Mutating a minibinder against a secreted protein

The target was a secreted protein, or possibly one domain of it: MKKTLLALSLGLTFAAQAQIVQPAPLVSIATHDAFFEKIKALCGKAFAGKIAVDNPAAPGFEGALIMHVRRCTDTELQIPFHVGDNHSRTWIITKTGAGLSLKHDHRNQDGSHDEQTMYGGHTVDAGWPNAQSFPADQYSKELFAARGVPQSIGNTWQMYIYPEQFSYRLVREGREFRVDFDLTKPVSLPPVPWGYAD

The starting binder was an 86-residue miniprotein: MSRRRSTPASRELEARLRELAERASGMTSEQRREEWRRFVASLSPELREALREYIEGMSEAQLSLFLEALFGFDPDEGRPALLRQL

Structure prediction before any mutation:
């Protein structure tokens, strides 16, 4: 069995090739790379945000809003999102080979994982060099169904980056949440997010 | 996303959209709106029809992102206003 898995049978080989995700269009790769690099260029800096939309208003975002482009590699960006003293959330953007993934790493204060964590989405198209969309992925839809919040299955996250502004947006039928961060005025670095090490 | 049948007009339009997107990515919202107006005004009838088909082929999520990328948030300019310009 394990040795024969190295030998592709004609039928399995053709089925695997038929199920291989077609290569992303060349344009979609370039626009994903441009988006990723624009954010990576901010690495090491933190910025203050303001709620632009919260409809209907939800509790939990009443404190000072700060994003920190904290850790950056060629394939991953870690961006803690702080709400006052709540340092529970880190946005993780990853190049997956099929596009970009956005995950929300959500931690308890003791560093352990929250029960609703690593939810997010994956790109399904090229997007734009300054704007990308992450409809909820299968893991997230299953998580939301299992947690009794089926309305969240329709979630789409969007991120925009302009010379003067970064935006994080969550949208679904009946819900919109948007934070705009001022990229012209870096702020003091926030604490290490919960569960992370310096 | 599935592509509609490729034509010379559709290929030219896509090339021009790539150029527009690159220019717009470094612009303010006001500059992007003006750049869009100039872009549409520069299109031949064939390219304008190709642009209409391109927009009509978008899912709601694709269209929402397109509007944000080119215009930014602007409550006075919605989806119907964009389509009426074509």
């Amino acid at each position: 069995m394990k040795k024969t898995l190295l030998a592709l049978s004609l039928g399995l080989t053709f089925a695997a090739q038929a199920q291989i995700v077609q290569p992303a269009p060349l344009v979609s790769i370039a626009t994903h790379d441009a988006f990723f690099e624009k954010i990576k260029a901010l690495c090491g800096k933190a910025f203050a945000g303001k709620i632009a939309v919260d409809n209907p208003a939800a509790p939990g975002f009443e404190g000072a809003l700060i994003m920190h482009v904290r850790r950056c590699t060629d394939t991953e960006l870690q961006i803690p999102f702080h709400v006052g003293d709540n340092h529970s959330r880190t946005w993780i953007i990853t190049k997956t080979g099929a596009g970009l993934s956005l995950k929300h790493d959500h931690r308890n204060q003791d560093g352990s994982h929250d029960e609703q964590t690593m939810y997010g989405g994956h790109t399904v198209d090229a997007g734009w060099p300054n704007a990308q969309s992450f409809p909820a992925d299968q893991y997230s839809k299953e998580l939301f169904a299992a947690r009794g919040v089926p309305q969240s299955i329709g979630n789409t996250w969007q991120m925009y980056i302009y010379p003067e502004q970064f935006s994080y947006r969550l949208v679904r039928e009946g819900r919109e949440f948007r934070v705009d961060f001022d990229l012209t005025k870096p702020v003091s670095l926030p604490p290490v997010p919960w569960g992370y090490a310096d | 996303m599935s592509r509609r049948r490729s034509t010379p007009a559709s290929r030219e339009l896509e090339a021009r959209l790539r150029e527009l997107a690159e220019r717009a990515s470094g612009m303010t919202s006001e500059q992007r709106r003006e750049e869009w107006r100039r872009f549409v005004a520069s299109l031949s009838p064939e390219l304008r029809e190709a642009l209409r088909e391109y927009i009509e082929g978008m899912s709601e999520a694709q269209l929402s992102l397109f509007l944000e990328a080119l215009f930014g948030f602007d409550p006075d300019e919605g989806r119907p206003a964009l389509l009426r310009q074509l």

Every structure and every effect on binding described here came from computation, not from experiment.

1. The first trial made A69F in the binder's fourth helix, and computed binding went down. The alanine had rested against target W128, whereas the mutant could not be placed on the target with confidence. A phenyl ring probably needed more room than a site fitted to a methyl group could offer. The starting design remained the parent sequence.

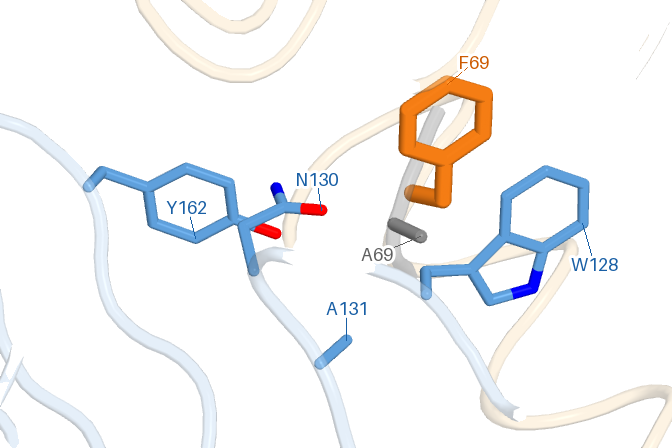
A69F near target W128, N130, A131 and Y162, with the old side chain in gray, the new one in orange and target residues in blue. Only one of the repeated predictions is pictured each time, with dashes for its possible hydrogen bonds; the description keeps to bonds found in a majority of the models.

2. E68W in helix 4 and F73W in the following loop together left computed binding about level, and neither was kept. Binder W68 gave up the glutamate's salt bridge to target R178 but lay against Y160, Y162 and R178, preserving a backbone hydrogen bond to Y162. Binder F73 had touched target V53 and R178, while W73 found no steady partner. A gain at one position may have offset a loss at the other.

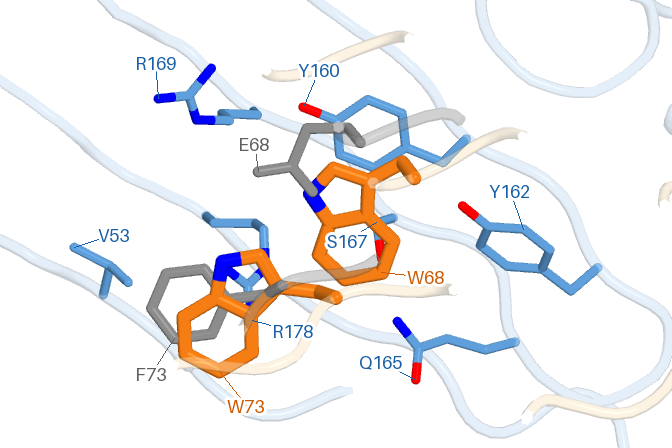
E68W and F73W, with target V53, Y160, Y162 and R178.

3. With R32L in helix 2 and L65H in helix 4, computed binding fell. Binder R32 had leaned on target Y162, and L65 had nestled among target W128, A131, Q132 and S133. The mutant gave no reliable bound model and was dropped. The more polar histidine may have suited the leucine's site poorly, but either mutation could have been responsible.

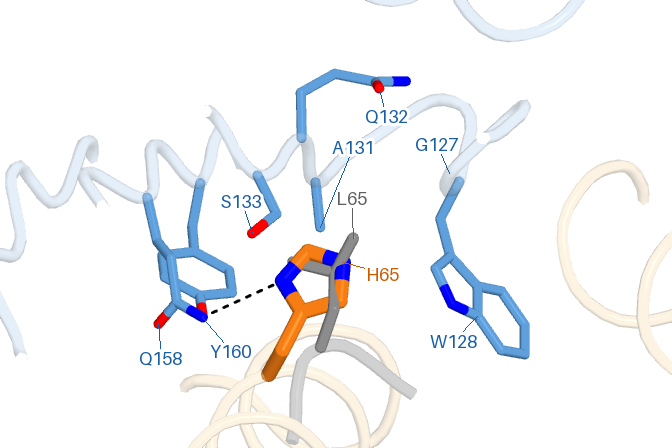
L65H among target W128, A131, Q132 and S133.

4. Pairing E19R in helix 1 with L65A also lowered computed binding, so the parent sequence stood. Binder E19 had made no lasting contact with the target, and the mutant's placement was uncertain. The likelier cause, though not isolated, was that alanine removed most of the nonpolar surface that L65 had presented to target W128 and A131.

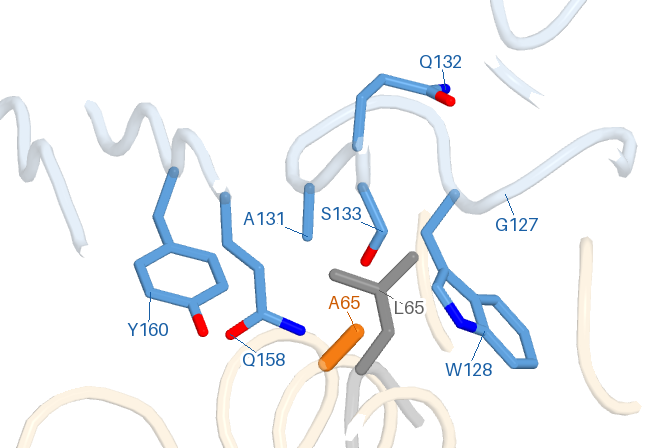
L65A beside target W128, A131, Q132 and S133.

5. E68L alone sent computed binding up sharply and entered the parent sequence. Leucine retained the contact with target Y160 and the backbone hydrogen bond to Y162, but lost the salt bridge to R178. Binder A69 gained a backbone hydrogen bond to target Y162. In this setting, a nonpolar side chain beside the tyrosine ring may have seated the helix better, and the salt bridge may not have repaid the cost of stripping water from a carboxylate.

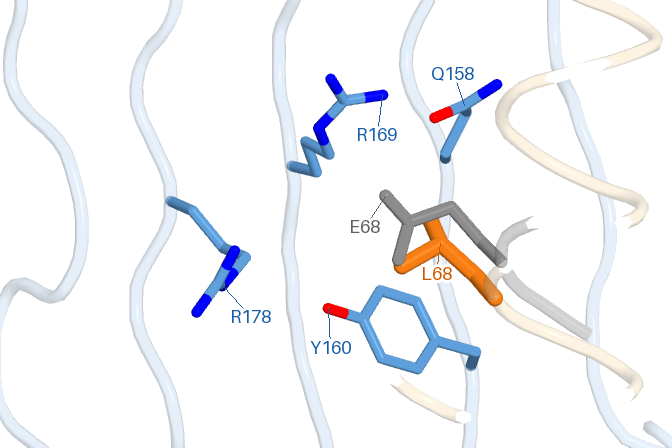
E68L with target Q158, Y160, R169 and R178.

6. S25A in helix 1, combined with the reversion L68E, brought computed binding down steeply and was discarded. Binder residue 25 touched target N130 as either serine or alanine. Binder E68 recovered its salt bridge to target R178 and added a hydrogen bond to Y162, while binder A69 lost its backbone bond to that tyrosine. This resembled trial 5 in reverse, although S25A could have contributed.

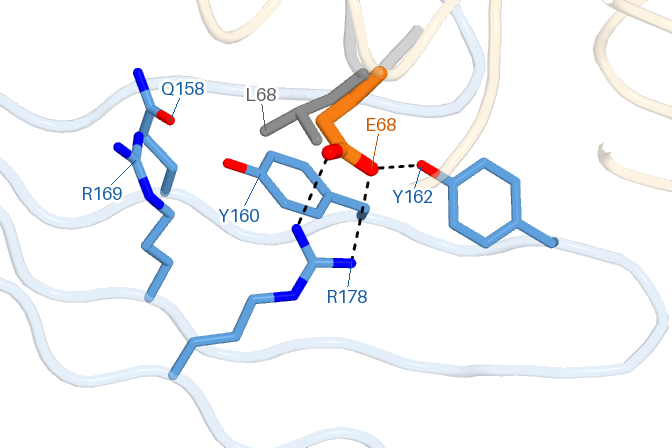
L68E with target Y160, Y162 and R178.

7. Computed binding went up with T28H and S29R, where a binder loop led into helix 2. Neither original residue had engaged the target steadily. H28 now lay against target E164, and R29 grazed it. Histidine and arginine plausibly complemented this acidic loop residue, though their separate contributions were unknown. Both were carried forward.

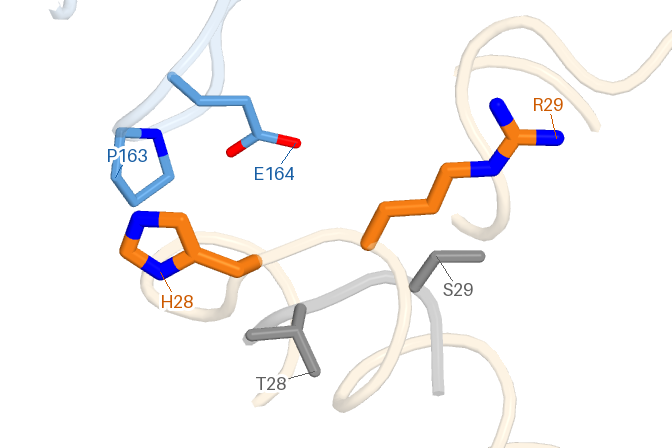
T28H and S29R near target P163 and E164.

8. The single mutation L65K caused a large drop in computed binding and was rejected. Leucine had contacted target W128, A131, Q132, S133 and Q158; with lysine, no dependable complex emerged. This trial isolated position 65 and suggested that its site accommodated a branched hydrocarbon much better than a long, positively charged chain.

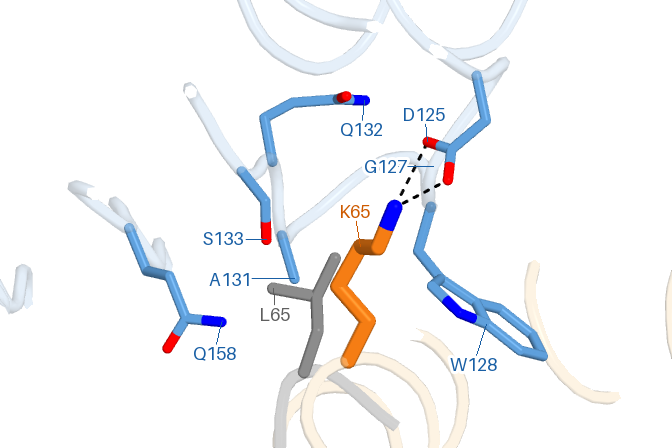
L65K among target W128, A131, Q132, S133 and Q158.

9. L68E, this time alone, left computed binding essentially unchanged, and the parent sequence kept its leucine. The binder shifted as E68 formed a salt bridge to target R178 and an extra hydrogen bond to Y162. Binder H28 gained a hydrogen bond to target E164, and L65 reached target Y160. In exchange, the binder lost the R32 salt bridge to target E164, the S64 hydrogen bond to target R169 and the A69 backbone bond to target Y162. These changes apparently balanced, implying that leucine's earlier advantage depended on the surrounding sequence.

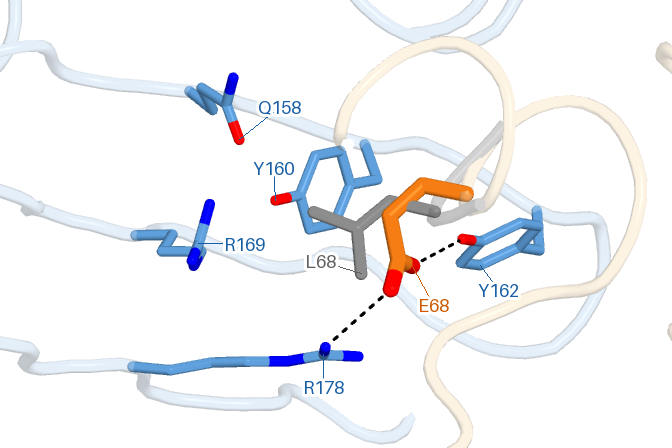
L68E beside target Y160, Y162, R169 and R178.

10. When S25A was joined by S64Q in helix 4, computed binding went far down, and neither was retained. Binder A25 still touched target N130. Binder S64 had hydrogen-bonded to target Q158 and R169, but glutamine held only R169. The binder moved, with A69 leaving target W128 for Y160 and binder L70 meeting W128 instead. The longer glutamine may have displaced the helix, yet S25A had now appeared in two large losses and could not be excused.

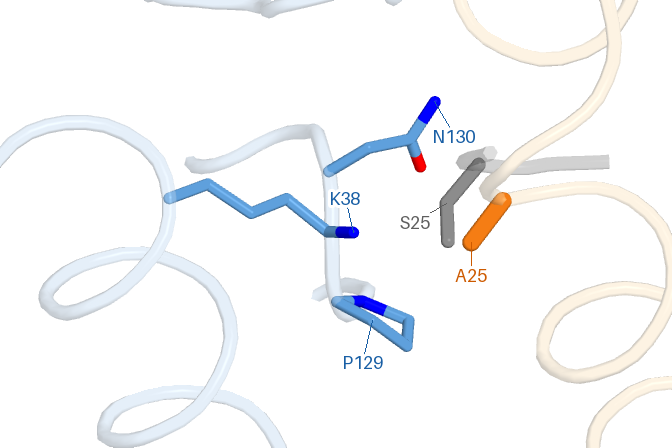
S25A near target K38, P129 and N130.

11. L65E with L68E reduced computed binding, leaving the parent sequence as it was. In a shifted complex, binder E65 stayed against target W128 and A131 and hydrogen-bonded to S133, but no longer contacted Q132 or Q158. Binder E68 kept target Y160 and Y162 as partners without bridging to R178, and binder R32 lost its salt bridge to target E164. The new hydrogen bonds probably did not compensate for bringing two carboxylates against aromatic surfaces.

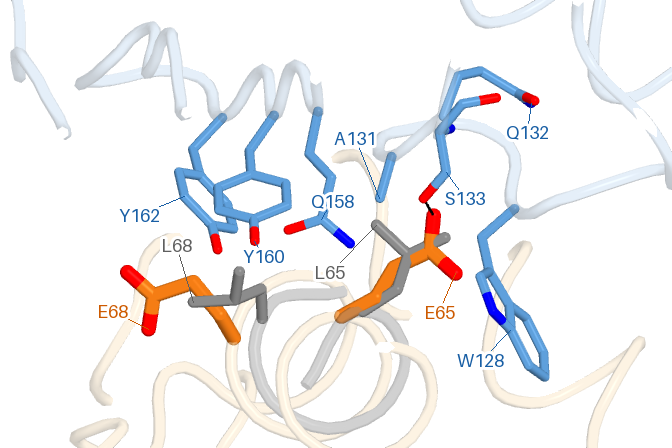
L65E and L68E, with the old binder laid onto the new pose, near target W128, A131, S133, Y160 and Y162.

12. L70F in helix 4 and G78N in the following loop raised computed binding, and both joined the parent sequence. Binder L70 had only brushed target Y162, whereas F70 settled against target W128. Residue 78 had no steady target contact in either form. Elsewhere, binder F73 gained contact with target R169, and binder A61 lost a backbone hydrogen bond to target Q158. Aromatic packing on the tryptophan was the most plausible benefit, although L70F was not tested alone.

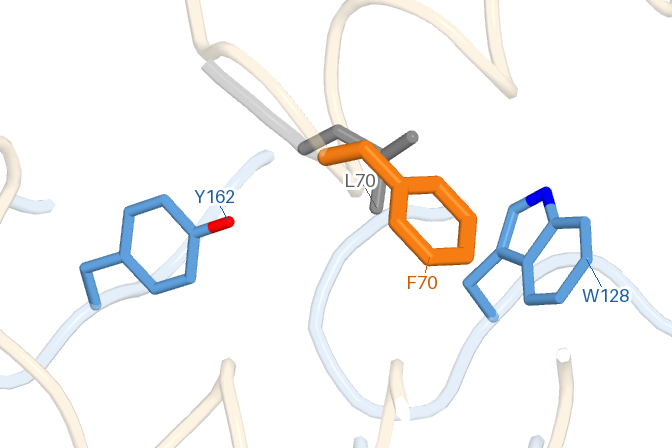
L70F with target W128 and Y162.

13. R32L together with A69W drove computed binding sharply down, and the pair was set aside. Binder R32 had contacted target Y162 and formed a salt bridge with E164. Binder A69 had sat against target W128, with backbone hydrogen bonds to N130 and Y162. The mutant had no trustworthy bound arrangement. As in trial 1, a large ring at position 69 probably prevented close approach, though removing the arginine may also have mattered.

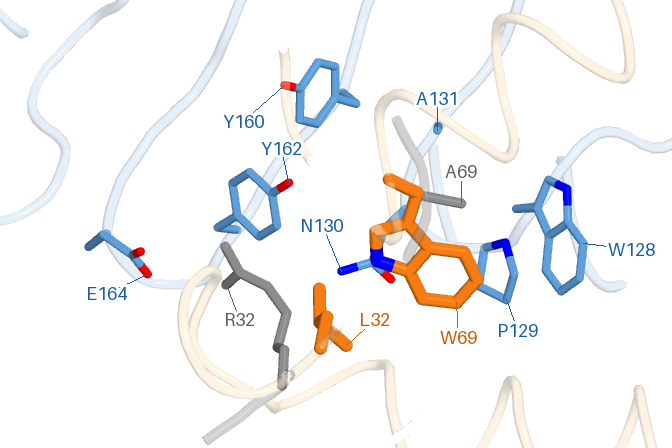
A69W and R32L among target W128, N130, Y162 and E164.

14. After L65F and L68E, computed binding fell a long way, and the parent sequence was unchanged. Binder F65 reached target S133, Q158 and Y160 in addition to the leucine's partners, while residue 68 exchanged target Q158 for Y160 and Y162. However, binder R32, S64 and A69 lost polar links to target E164, Q158 and Y162, respectively. The bulkier ring, the glutamate or both may have disturbed the fit, so wider contact at one position was a poor guide to the whole interface.

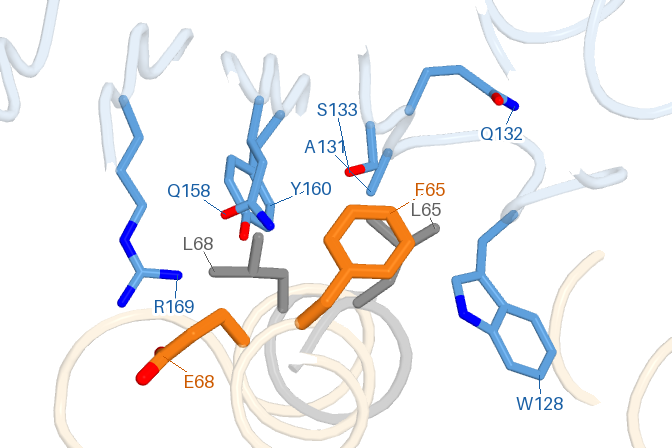
L65F and L68E with target W128, S133, Q158 and Y160.

15. With E22V in helix 1 and L68I, computed binding went up, and both were kept. Binder residue 22 skimmed target P129 before and after. Binder L68 had rested on target Q158, whereas I68 lay against Y160 and made a backbone hydrogen bond to Y162. Isoleucine's branching may have favored this seating without introducing a charge, but a contribution from valine could not be excluded.

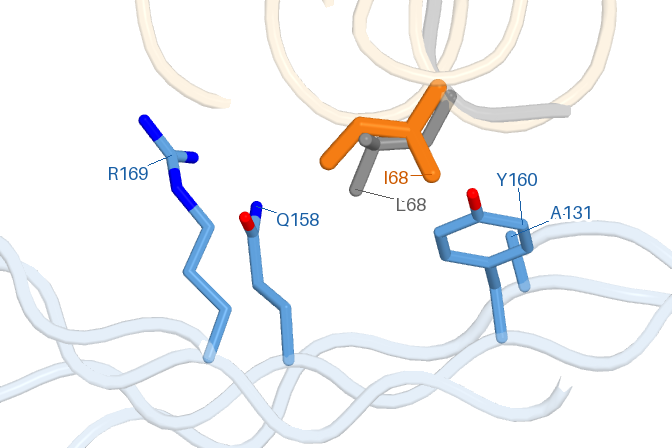
L68I near target A131, Q158, Y160 and R169.

The best design carried E22V, T28H, S29R, E68I, L70F and G78N. Its interface was confidently predicted, and its computed binding was far above that of the start. Its sequence was: MSRRRSTPASRELEARLRELAVRASGMHREQRREEWRRFVASLSPELREALREYIEGMSEAQLSLFLIAFFGFDPDENRPALLRQL

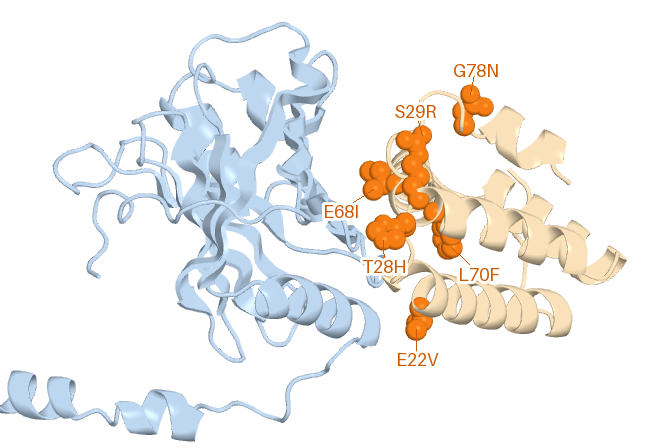
The final complex, with the target in pale blue, the binder in pale orange and side chains that differ from the start as orange spheres.

The predictions favored a binder that laid helix 4 across target W128, Y160 and Y162. Binder L65, F66, A69 and F70, with A21 from helix 1, gathered around the tryptophan. Leucine was the preferred residue tried at 65, a small alanine at 69, and phenylalanine accompanied a gain at 70. Position 68 did best with a branched aliphatic side chain against target Y160, although glutamate matched leucine in one background. Binder F73 extended the packing over target Y160, S167, R169 and R178.

Around this core, the predictions favored keeping small polar residues: binder S64 bonded to target Q158 and R169, and S25, in the final model, to target K38. They also favored binder H28, R29 and R32 near the target's Y162 and E164. The changes to avoid, judged partly from paired mutations, were large rings at 69, charge or a marked change of size at 65, and a longer side chain at 64.